Mutating a nanobody against a nucleotidyltransferase domain protein

The target is a polymerase beta nucleotidyltransferase domain-containing protein from the Microgenomates group: MNINIDTKKLQDICETYDISYLGLFGSYAIGQEREDSDVDLLVDFNNTKSLLEKGRVLIELQNLFNREVDLVSRKNIKPSLKPFINNQLITLYGEK

The starting binder is a nanobody: EVQLVESGGGLVQAGGSLRLSCVASGITSGFNNAAWYRQPPGNERDWVATIFGDLLTYADSVKGRFTVSRDNAKNTLYLQMNSLEPEDTATYYCWDASRNIWGQGTLVTVSS

Predicted starting complex, target first:
């Protein structure tokens, strides 16, 4: 896996949009990604965000990763999937 | 069977530096997705730093003072810790996220 990601830009995005946590899961986390795989990201915000703001965050993250991103809020995770996601979650920003 | 072994911990005065190493046995491709965590006495493990591809991210409390790196020819993950503070006292663990394995930990004690 060769992903060239600007660390400073990641921090700027998280600070700008008041992200409290950003973590990576899915195929990229476990090293099973394909060339066209989406990047699965778990996000928490300090404050409620509008749909427009979440859309901007999505666009910024897609530009950062130069790939399609699947951005999931922690509260929207199916209970049956929580153990799998938590077991593989790679923290990129913040703490829980 | 893959094992991670941390080393480089010890007693250091505030303001000092340490470099931690995490050597992986049985890994031929080295570290791809990895992280450092720390567990202060009597507390839960806290995230310290992540290396994911070219992405290097750090907890706010260590940003600017700690640097994570790797040398995959040696199957080794490093954590360079500068300007150490008493609050950095903890057992430090490396984590190979791809295989979900942890090292045994190395103790860092920072005296005032």
């Amino acid at each position: 896996m060769n992903i060239n990601i600007d660390t400073k830009k990641l921090q700027d995005i998280c600070e700008t949009y008041d992200i409290s946590y950003l973590g990576l899961f899915g195929s990229y986390a476990i090293g099973q990604e394909r060339e066209d795989s989406d990047v699965d990201l778990l996000v928490d915000f300090n404050n409620t965000k509008s749909l427009l703001e979440k859309g901007r965050v999505l666009i910024e993250l897609q530009n950062l990763f130069n790939r399609e991103v699947d951005l999931v809020s922690r509260k929207n995770i199916k209970p049956s999937l929580k153990p799998f996601i938590n077991n593989q979650l790679i923290t990129l920003y913040g703490e829980k | 069977e893959v094992q991670l072994v941390e080393s480089g911990g010890g007693l250091v005065q505030a303001g000092g530096s340490l470099r931690l190493s995490c050597v992986a046995s049985g890994i031929t491709s080295g570290f791809n997705n990895a992280a450092w965590y720390r567990q202060p006495p009597g507390n839960e493990r806290d995230w310290v730093a992540t290396i994911f591809g070219d992405l290097l991210t750090y907890a706010d409390s260590v940003k600017g003072r700690f640097t994570v790196s790797r040398d995959n020819a040696k199957n080794t993950l490093y954590l360079q810790m500068n300007s150490l503070e008493p609050e950095d006292t903890a057992t430090y663990y490396c984590w190979d996220a791809s295989r979900n394995i942890w090292g045994q930990g190395t103790l860092v004690t920072v005296s005032s």

The site includes a largely hydrophobic target patch of Ile3, Ile5, Leu10, Leu24, Tyr28 and Leu92, met by the binder's CDR2 loop, while CDR3 reaches target Asn87 and Ile90. All structures and outcomes here are computed, not measured. Numbering is sequential along each chain, rather than by an antibody scheme. Every mutation is made in the running best binder, initially the starting design.

1. Problem: Should alanine in place of Asn33, with serine in place of Phe52, be considered a predicted gain in binding? Solution: No, it is predicted to lose binding. Asn33 hydrogen-bonds to the backbone of target Tyr28, and Phe52 rests against target Ile3, Ile5, Leu24 and Tyr28. The mutant cannot be placed reliably, plausibly because both amide and ring are gone.

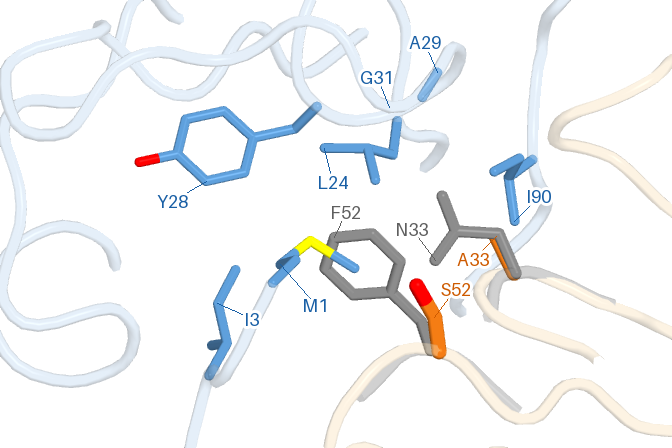
Ser52 and Ala33 are overlaid on the earlier pose near target Ile3, Leu24 and Tyr28, with old side chains gray, new ones orange and target residues blue. In every panel, a dashed line is a polar contact in that particular model; the text counts only contacts that most of the models share.

2. Problem: Tell me if alanine in place of Leu55, with lysine in place of Ala59, compromises predicted binding. Solution: Yes, it is compromised. Leu55 nestles among target Ile5, Thr7, Leu10 and Leu92, while Ala59 grazes target Glu95. The new pose is uncertain; alanine may be too short to cover that patch.

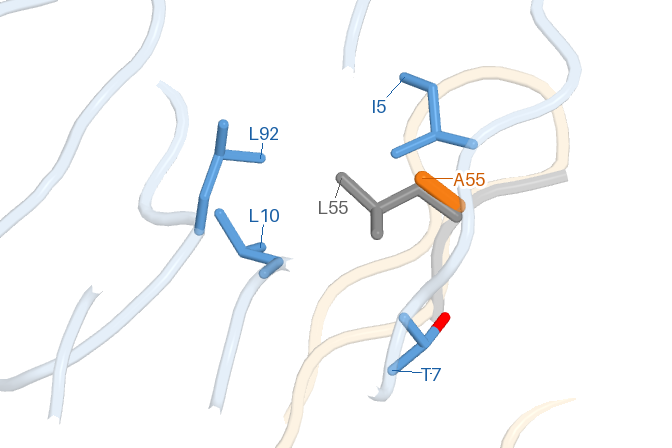
Ala55 is overlaid near target Ile5, Thr7, Leu10 and Leu92.

3. Problem: Would valine in place of Asn33, with tryptophan in place of Phe52, likely compromise the binder's modelled hold? Solution: Yes, it likely would. No dependable pose emerges. Valine cannot reproduce the side-chain hydrogen bond to target Tyr28, and tryptophan may crowd the space phenylalanine occupies.

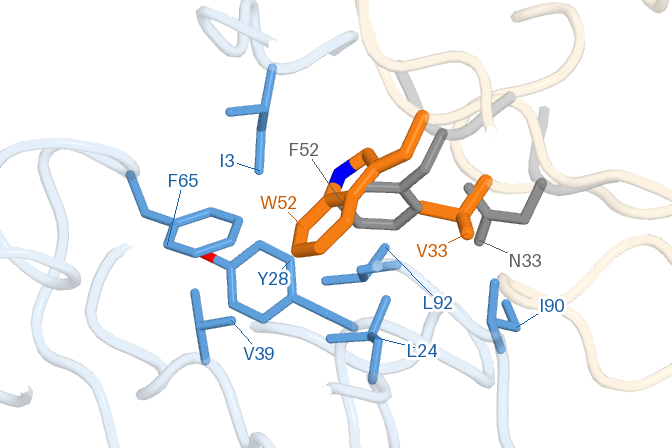
Trp52 and Val33 appear with target Ile3, Leu24 and Tyr28.

4. Problem: Should tyrosine in place of Asn33, with valine in place of Gly53, count as a predicted gain? Solution: No, computed binding falls. The amide bonded to target Tyr28 becomes a bulky ring, and the glycine brushing target Ile3 acquires a branched side chain. Crowding is possible, though the mutant's placement is unresolved.

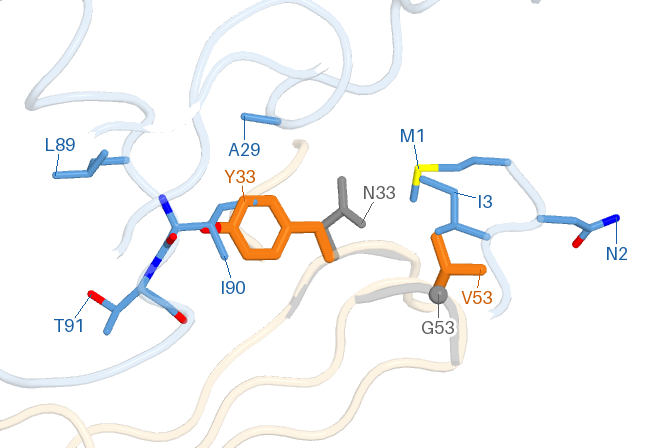
Tyr33 and Val53 are overlaid near target Ile3, Ala29 and Ile90.

5. Problem: Tell me if serine in place of Phe52, with phenylalanine in place of Leu55, compromises modelled binding. Solution: Yes, it does. Both original residues cover the hydrophobic patch around target Ile5. The mutant has no clear pose, suggesting that a ring at 55 cannot make up for removing one at 52.

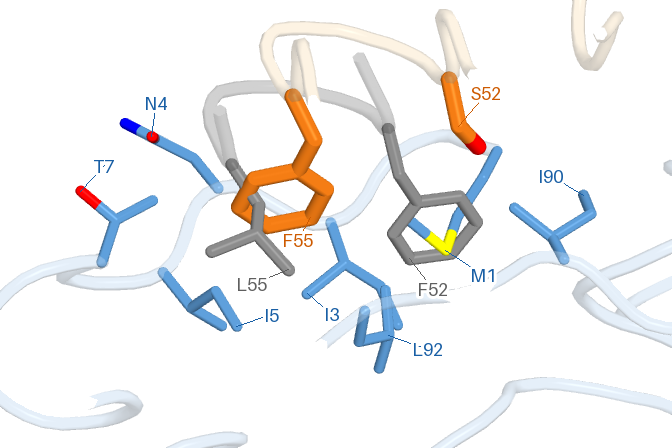
Phe55 and Ser52 appear with target Ile3, Ile5 and Leu92.

6. Problem: Would glutamate in place of Asp54, with alanine in place of Thr57, likely loosen the predicted hold? Solution: Yes, probably. Asp54 pairs backbone to backbone with target Ile3 and touches target Asn4; Thr57 lies against target Leu92 and hydrogen-bonds to its backbone. Losing threonine's hydroxyl and methyl may contribute to the uncertain placement.

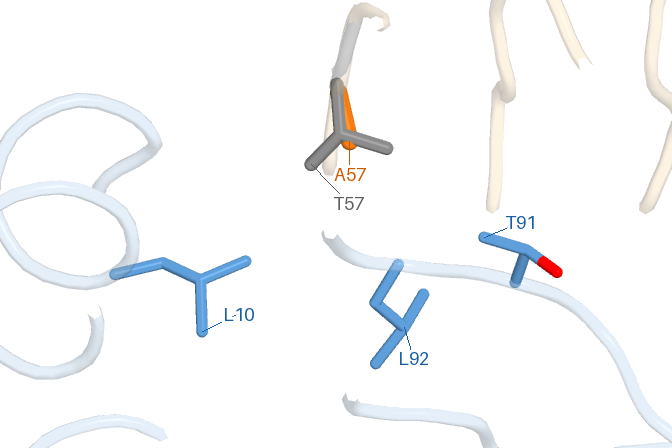
Ala57 is overlaid near target Leu10, Thr91 and Leu92.

7. Problem: Should methionine in place of Thr50, with isoleucine in place of Trp95, be considered a computed gain? Solution: No, it is expected to lose binding. Thr50 hydrogen-bonds to the backbone of target Thr91, and Trp95 leans on target Ile90. The mutant lacks a convincing pose, perhaps for want of the hydroxyl, the broad ring or both.

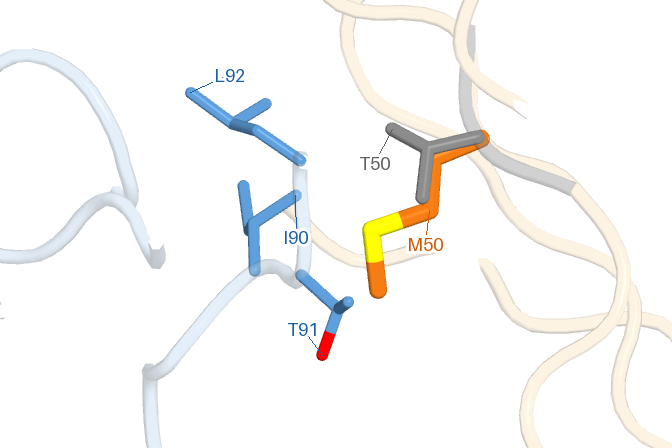
Met50 is overlaid near target Ile90, Thr91 and Leu92.

8. Problem: Tell me if glutamate in place of Asp54, with glycine in place of Leu56, compromises predicted binding. Solution: Yes, it suffers. The original residues hydrogen-bond through their backbones to target Ile3 and Thr7, respectively. Such bonds can survive mutation, but the pose becomes doubtful, possibly because glycine makes the loop too flexible.

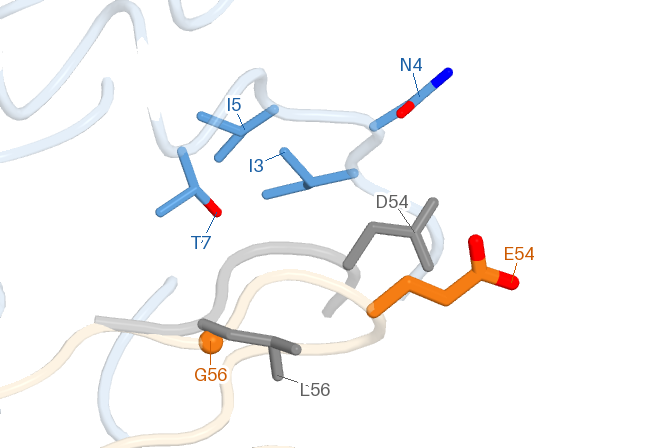
Glu54 and Gly56 are overlaid near target Ile3, Asn4 and Thr7.

9. Problem: Would glutamine in place of Phe52, with isoleucine in place of Leu56, likely compromise the computed hold? Solution: Yes, that is likely. No trustworthy arrangement appears. Polar glutamine may suit target Ile5 and Leu24 poorly, while isoleucine's branching could disturb the backbone bond to target Thr7.

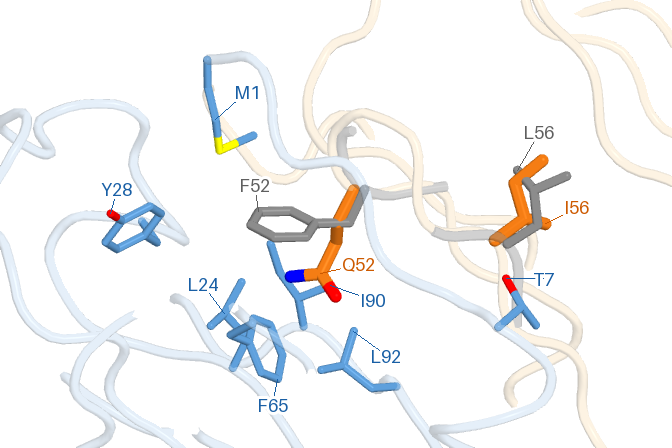
Gln52 and Ile56 are overlaid near target Thr7, Leu24 and Tyr28.

10. Problem: Should valine in place of Leu55, with glutamate in place of Ser98, count as a modelled gain? Solution: No, predicted binding drops. Valine has less reach toward target Leu10 and Leu92, and glutamate adds charge where serine skims target Ala29 and Ile30. Either might explain the unsettled pose.

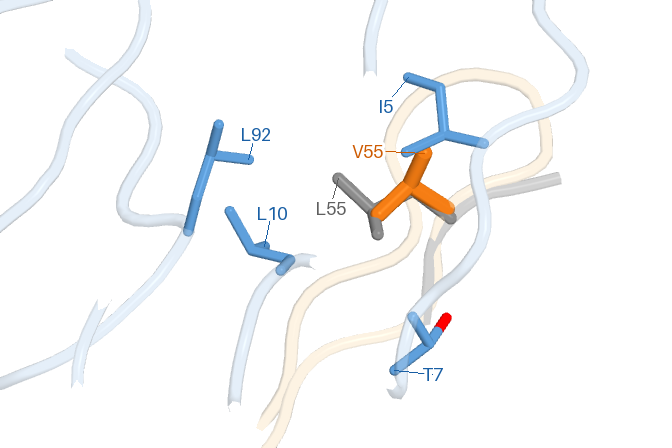
Val55 is overlaid near target Ile5, Thr7, Leu10 and Leu92.

11. Problem: Tell me if glutamine in place of Ala97, with tyrosine in place of Asn100, compromises computed binding. Solution: Yes, it is compromised. Ala97 sits against target Ile90, and Asn100 hydrogen-bonds to target Asn87. The larger replacements may fit poorly, although their contacts cannot be assigned reliably.

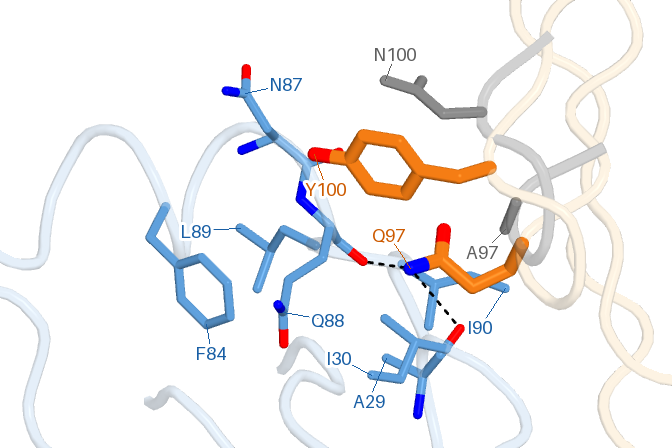
Gln97 and Tyr100 appear with target Asn87, Gln88 and Ile90.

12. Problem: Would glutamate in place of Asp54, with arginine in place of Ser98, likely compromise the predicted hold? Solution: Unlikely; it probably stays about the same. Asp54 meets target Ile3 and Asn4, and Ser98 brushes target Ala29 and Ile30. The mutant sits differently, with neither new residue in steady contact, so these contacts do not explain the tie. The starting design remains the running best.

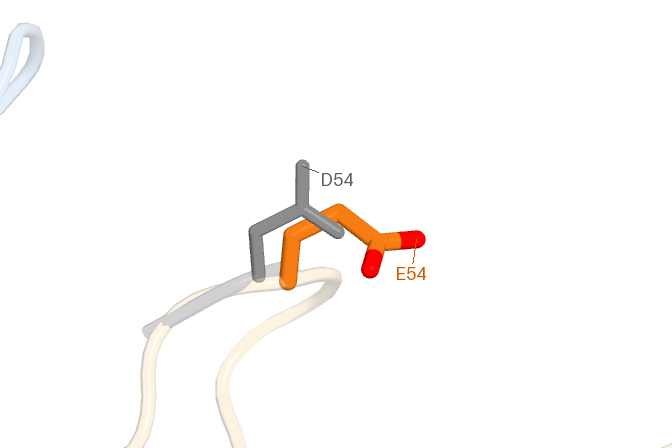
Glutamate in place of Asp54 is shown with the old binder laid onto the new pose and no target residue close enough to draw.

13. Problem: Should serine in place of Asp54, with alanine in place of Thr57, be considered a predicted gain? Solution: No, it loses modelled binding. The original contacts with target Ile3, Asn4 and Leu92 give way to an uncertain pose. Both Ala57 mutants fare worse, hinting that threonine matters, though neither isolates it.

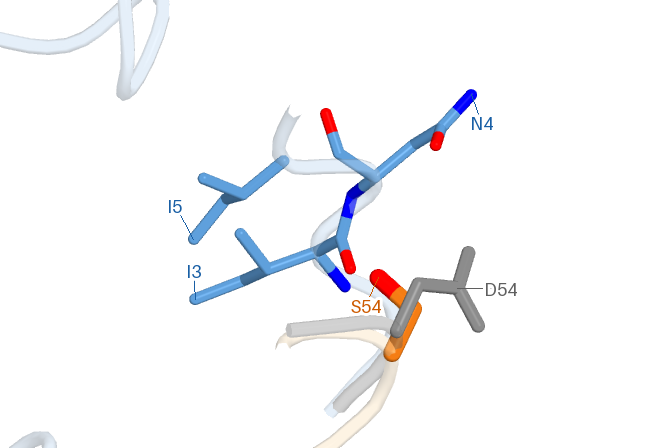
Ser54 is overlaid near target Ile3, Asn4 and Ile5.

14. Problem: Tell me if leucine in place of Phe52, with isoleucine in place of Leu56, compromises expected binding. Solution: Yes, it weakens. The mutant finds no reliable position. Leucine is hydrophobic but lacks the flat ring that meets target Leu24 and Tyr28; isoleucine, near target Thr7, could equally be responsible.

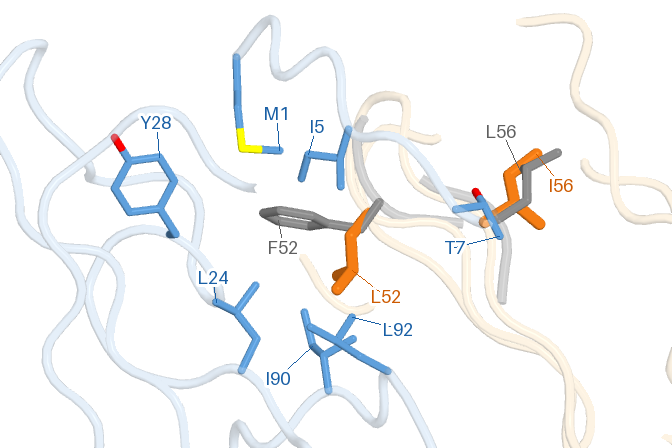
Leu52 and Ile56 are overlaid near target Thr7, Leu24 and Tyr28.

15. Problem: Would tyrosine in place of Phe52, with proline in place of Ser98, likely compromise the modelled hold? Solution: Unlikely; the hold is predicted to tighten. Tyr52 keeps the ring against target Ile5 and Leu24, trading packing with target Ile3 and Tyr28 for Ile90. Pro98 rests on target Ile30, which serine only grazes, and may also stiffen CDR3. Either could help, and both mutations enter the running best.

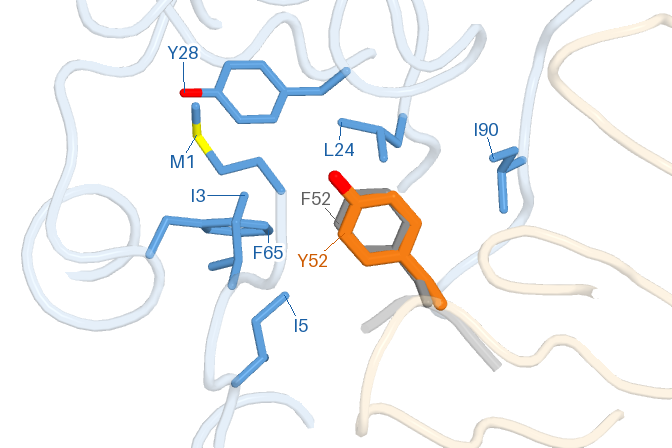
Tyr52 appears with target Ile5, Leu24, Tyr28 and Ile90.

16. Problem: Should tyrosine in place of Leu55, with valine in place of Ala97, be considered a predicted gain? Solution: Yes, computed binding improves greatly. Tyr55 retains leucine's contacts with target Ile5, Thr7, Leu10 and Leu92 and adds a hydrogen bond to the Leu92 backbone. Val97 keeps target Ile90 and also reaches Gln88. Elsewhere, binder Asn33 and Tyr52 gain hydrogen bonds to the backbones of target Ala29 and Ile3, respectively. These gains seem to outweigh the costs: binder Trp47 leaves target Gly94, binder Trp95 leaves target Ile90, and binder Asp60 nears the like-charged target Glu95. Both mutations are carried forward.

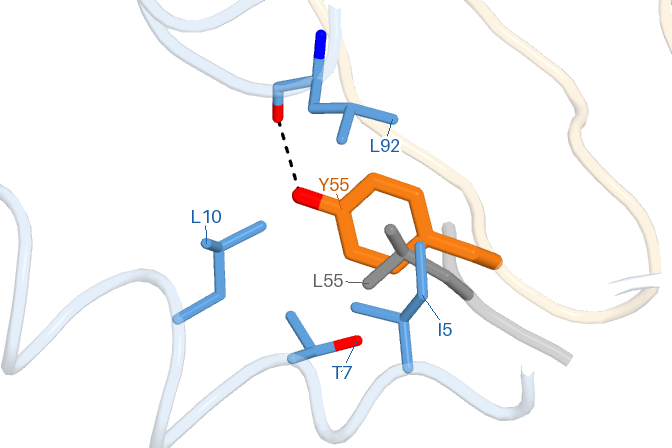
Tyr55 appears with target Ile5, Thr7, Leu10 and Leu92.

17. Problem: Tell me if glycine in place of Tyr55, with isoleucine in place of Val97, compromises predicted binding. Solution: Yes, severely. Glycine removes the ring and hydroxyl beside target Leu92, while isoleucine adds bulk near target Gln88 and Ile90. No credible pose remains; uncovering the hydrophobic patch is a plausible cause, but is not tested alone.

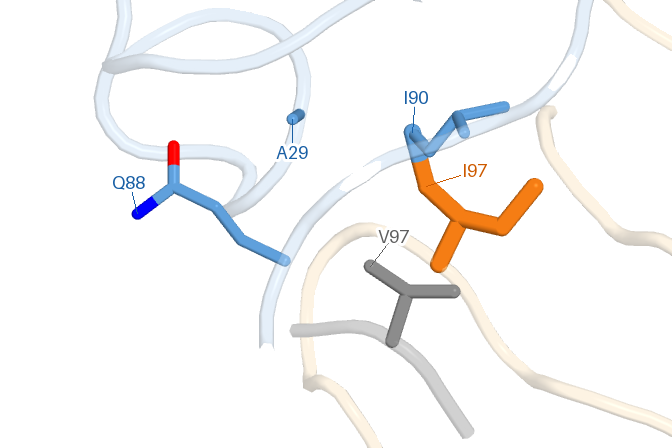
Ile97 appears with target Ala29, Gln88 and Ile90.

18. Problem: Would phenylalanine in place of Tyr52, with valine in place of Gly53, likely compromise the computed hold? Solution: Yes, and by a large margin. In the running best, Tyr52 hydrogen-bonds to the backbones of target Ile3 and Tyr28, and Gly53 just brushes target Asn2. Phenylalanine lacks the hydroxyl, and valine may strain the loop. The pose is unresolved, as with the earlier Val53 mutant.

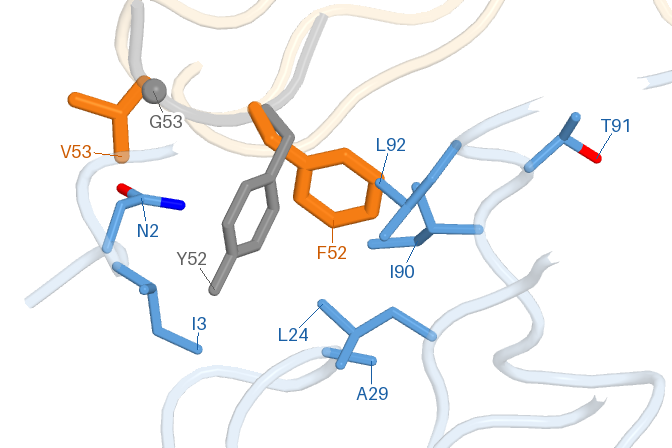
Phe52 and Val53 are overlaid near target Asn2, Ile3 and Leu24.

The overall best is mutant 16, which carries Tyr52, Tyr55, Val97 and Pro98. It is predicted to bind far better than the starting design, with moderate confidence in its interface.

Its sequence is: EVQLVESGGGLVQAGGSLRLSCVASGITSGFNNAAWYRQPPGNERDWVATIYGDYLTYADSVKGRFTVSRDNAKNTLYLQMNSLEPEDTATYYCWDVPRNIWGQGTLVTVSS

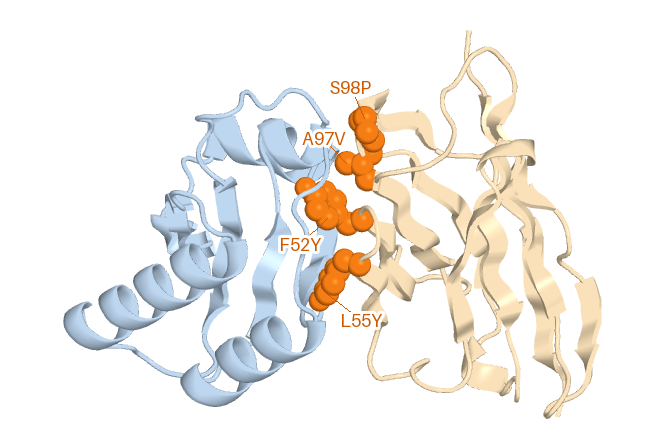
The final complex shows the target in pale blue and the binder in pale orange, with side chains that differ from the start as orange spheres.

The predictions favor a binder that covers this target's hydrophobic side chains while hydrogen-bonding to the nearby backbone. Tyrosine does both at binder positions 52 and 55, the first against target Ile3, Ile5, Leu24 and Ile90, the second against target Ile5, Leu10 and Leu92. In CDR3, they favor compact nonpolar residues: valine at 97 beside target Gln88 and Ile90, and proline at 98 beside target Ile30. These mutations arrive in pairs, so their individual shares are unknown.

Around this core, the predictions favor keeping the binder's polar Asn33 and Thr50 for hydrogen bonds, Thr57 and Trp95 for packing, and glycine at 53. They disfavor mutants with a nonaromatic residue or tryptophan at 52, a short side chain at 55, valine at 53 or alanine at 57, though each of these is seen only alongside another mutation.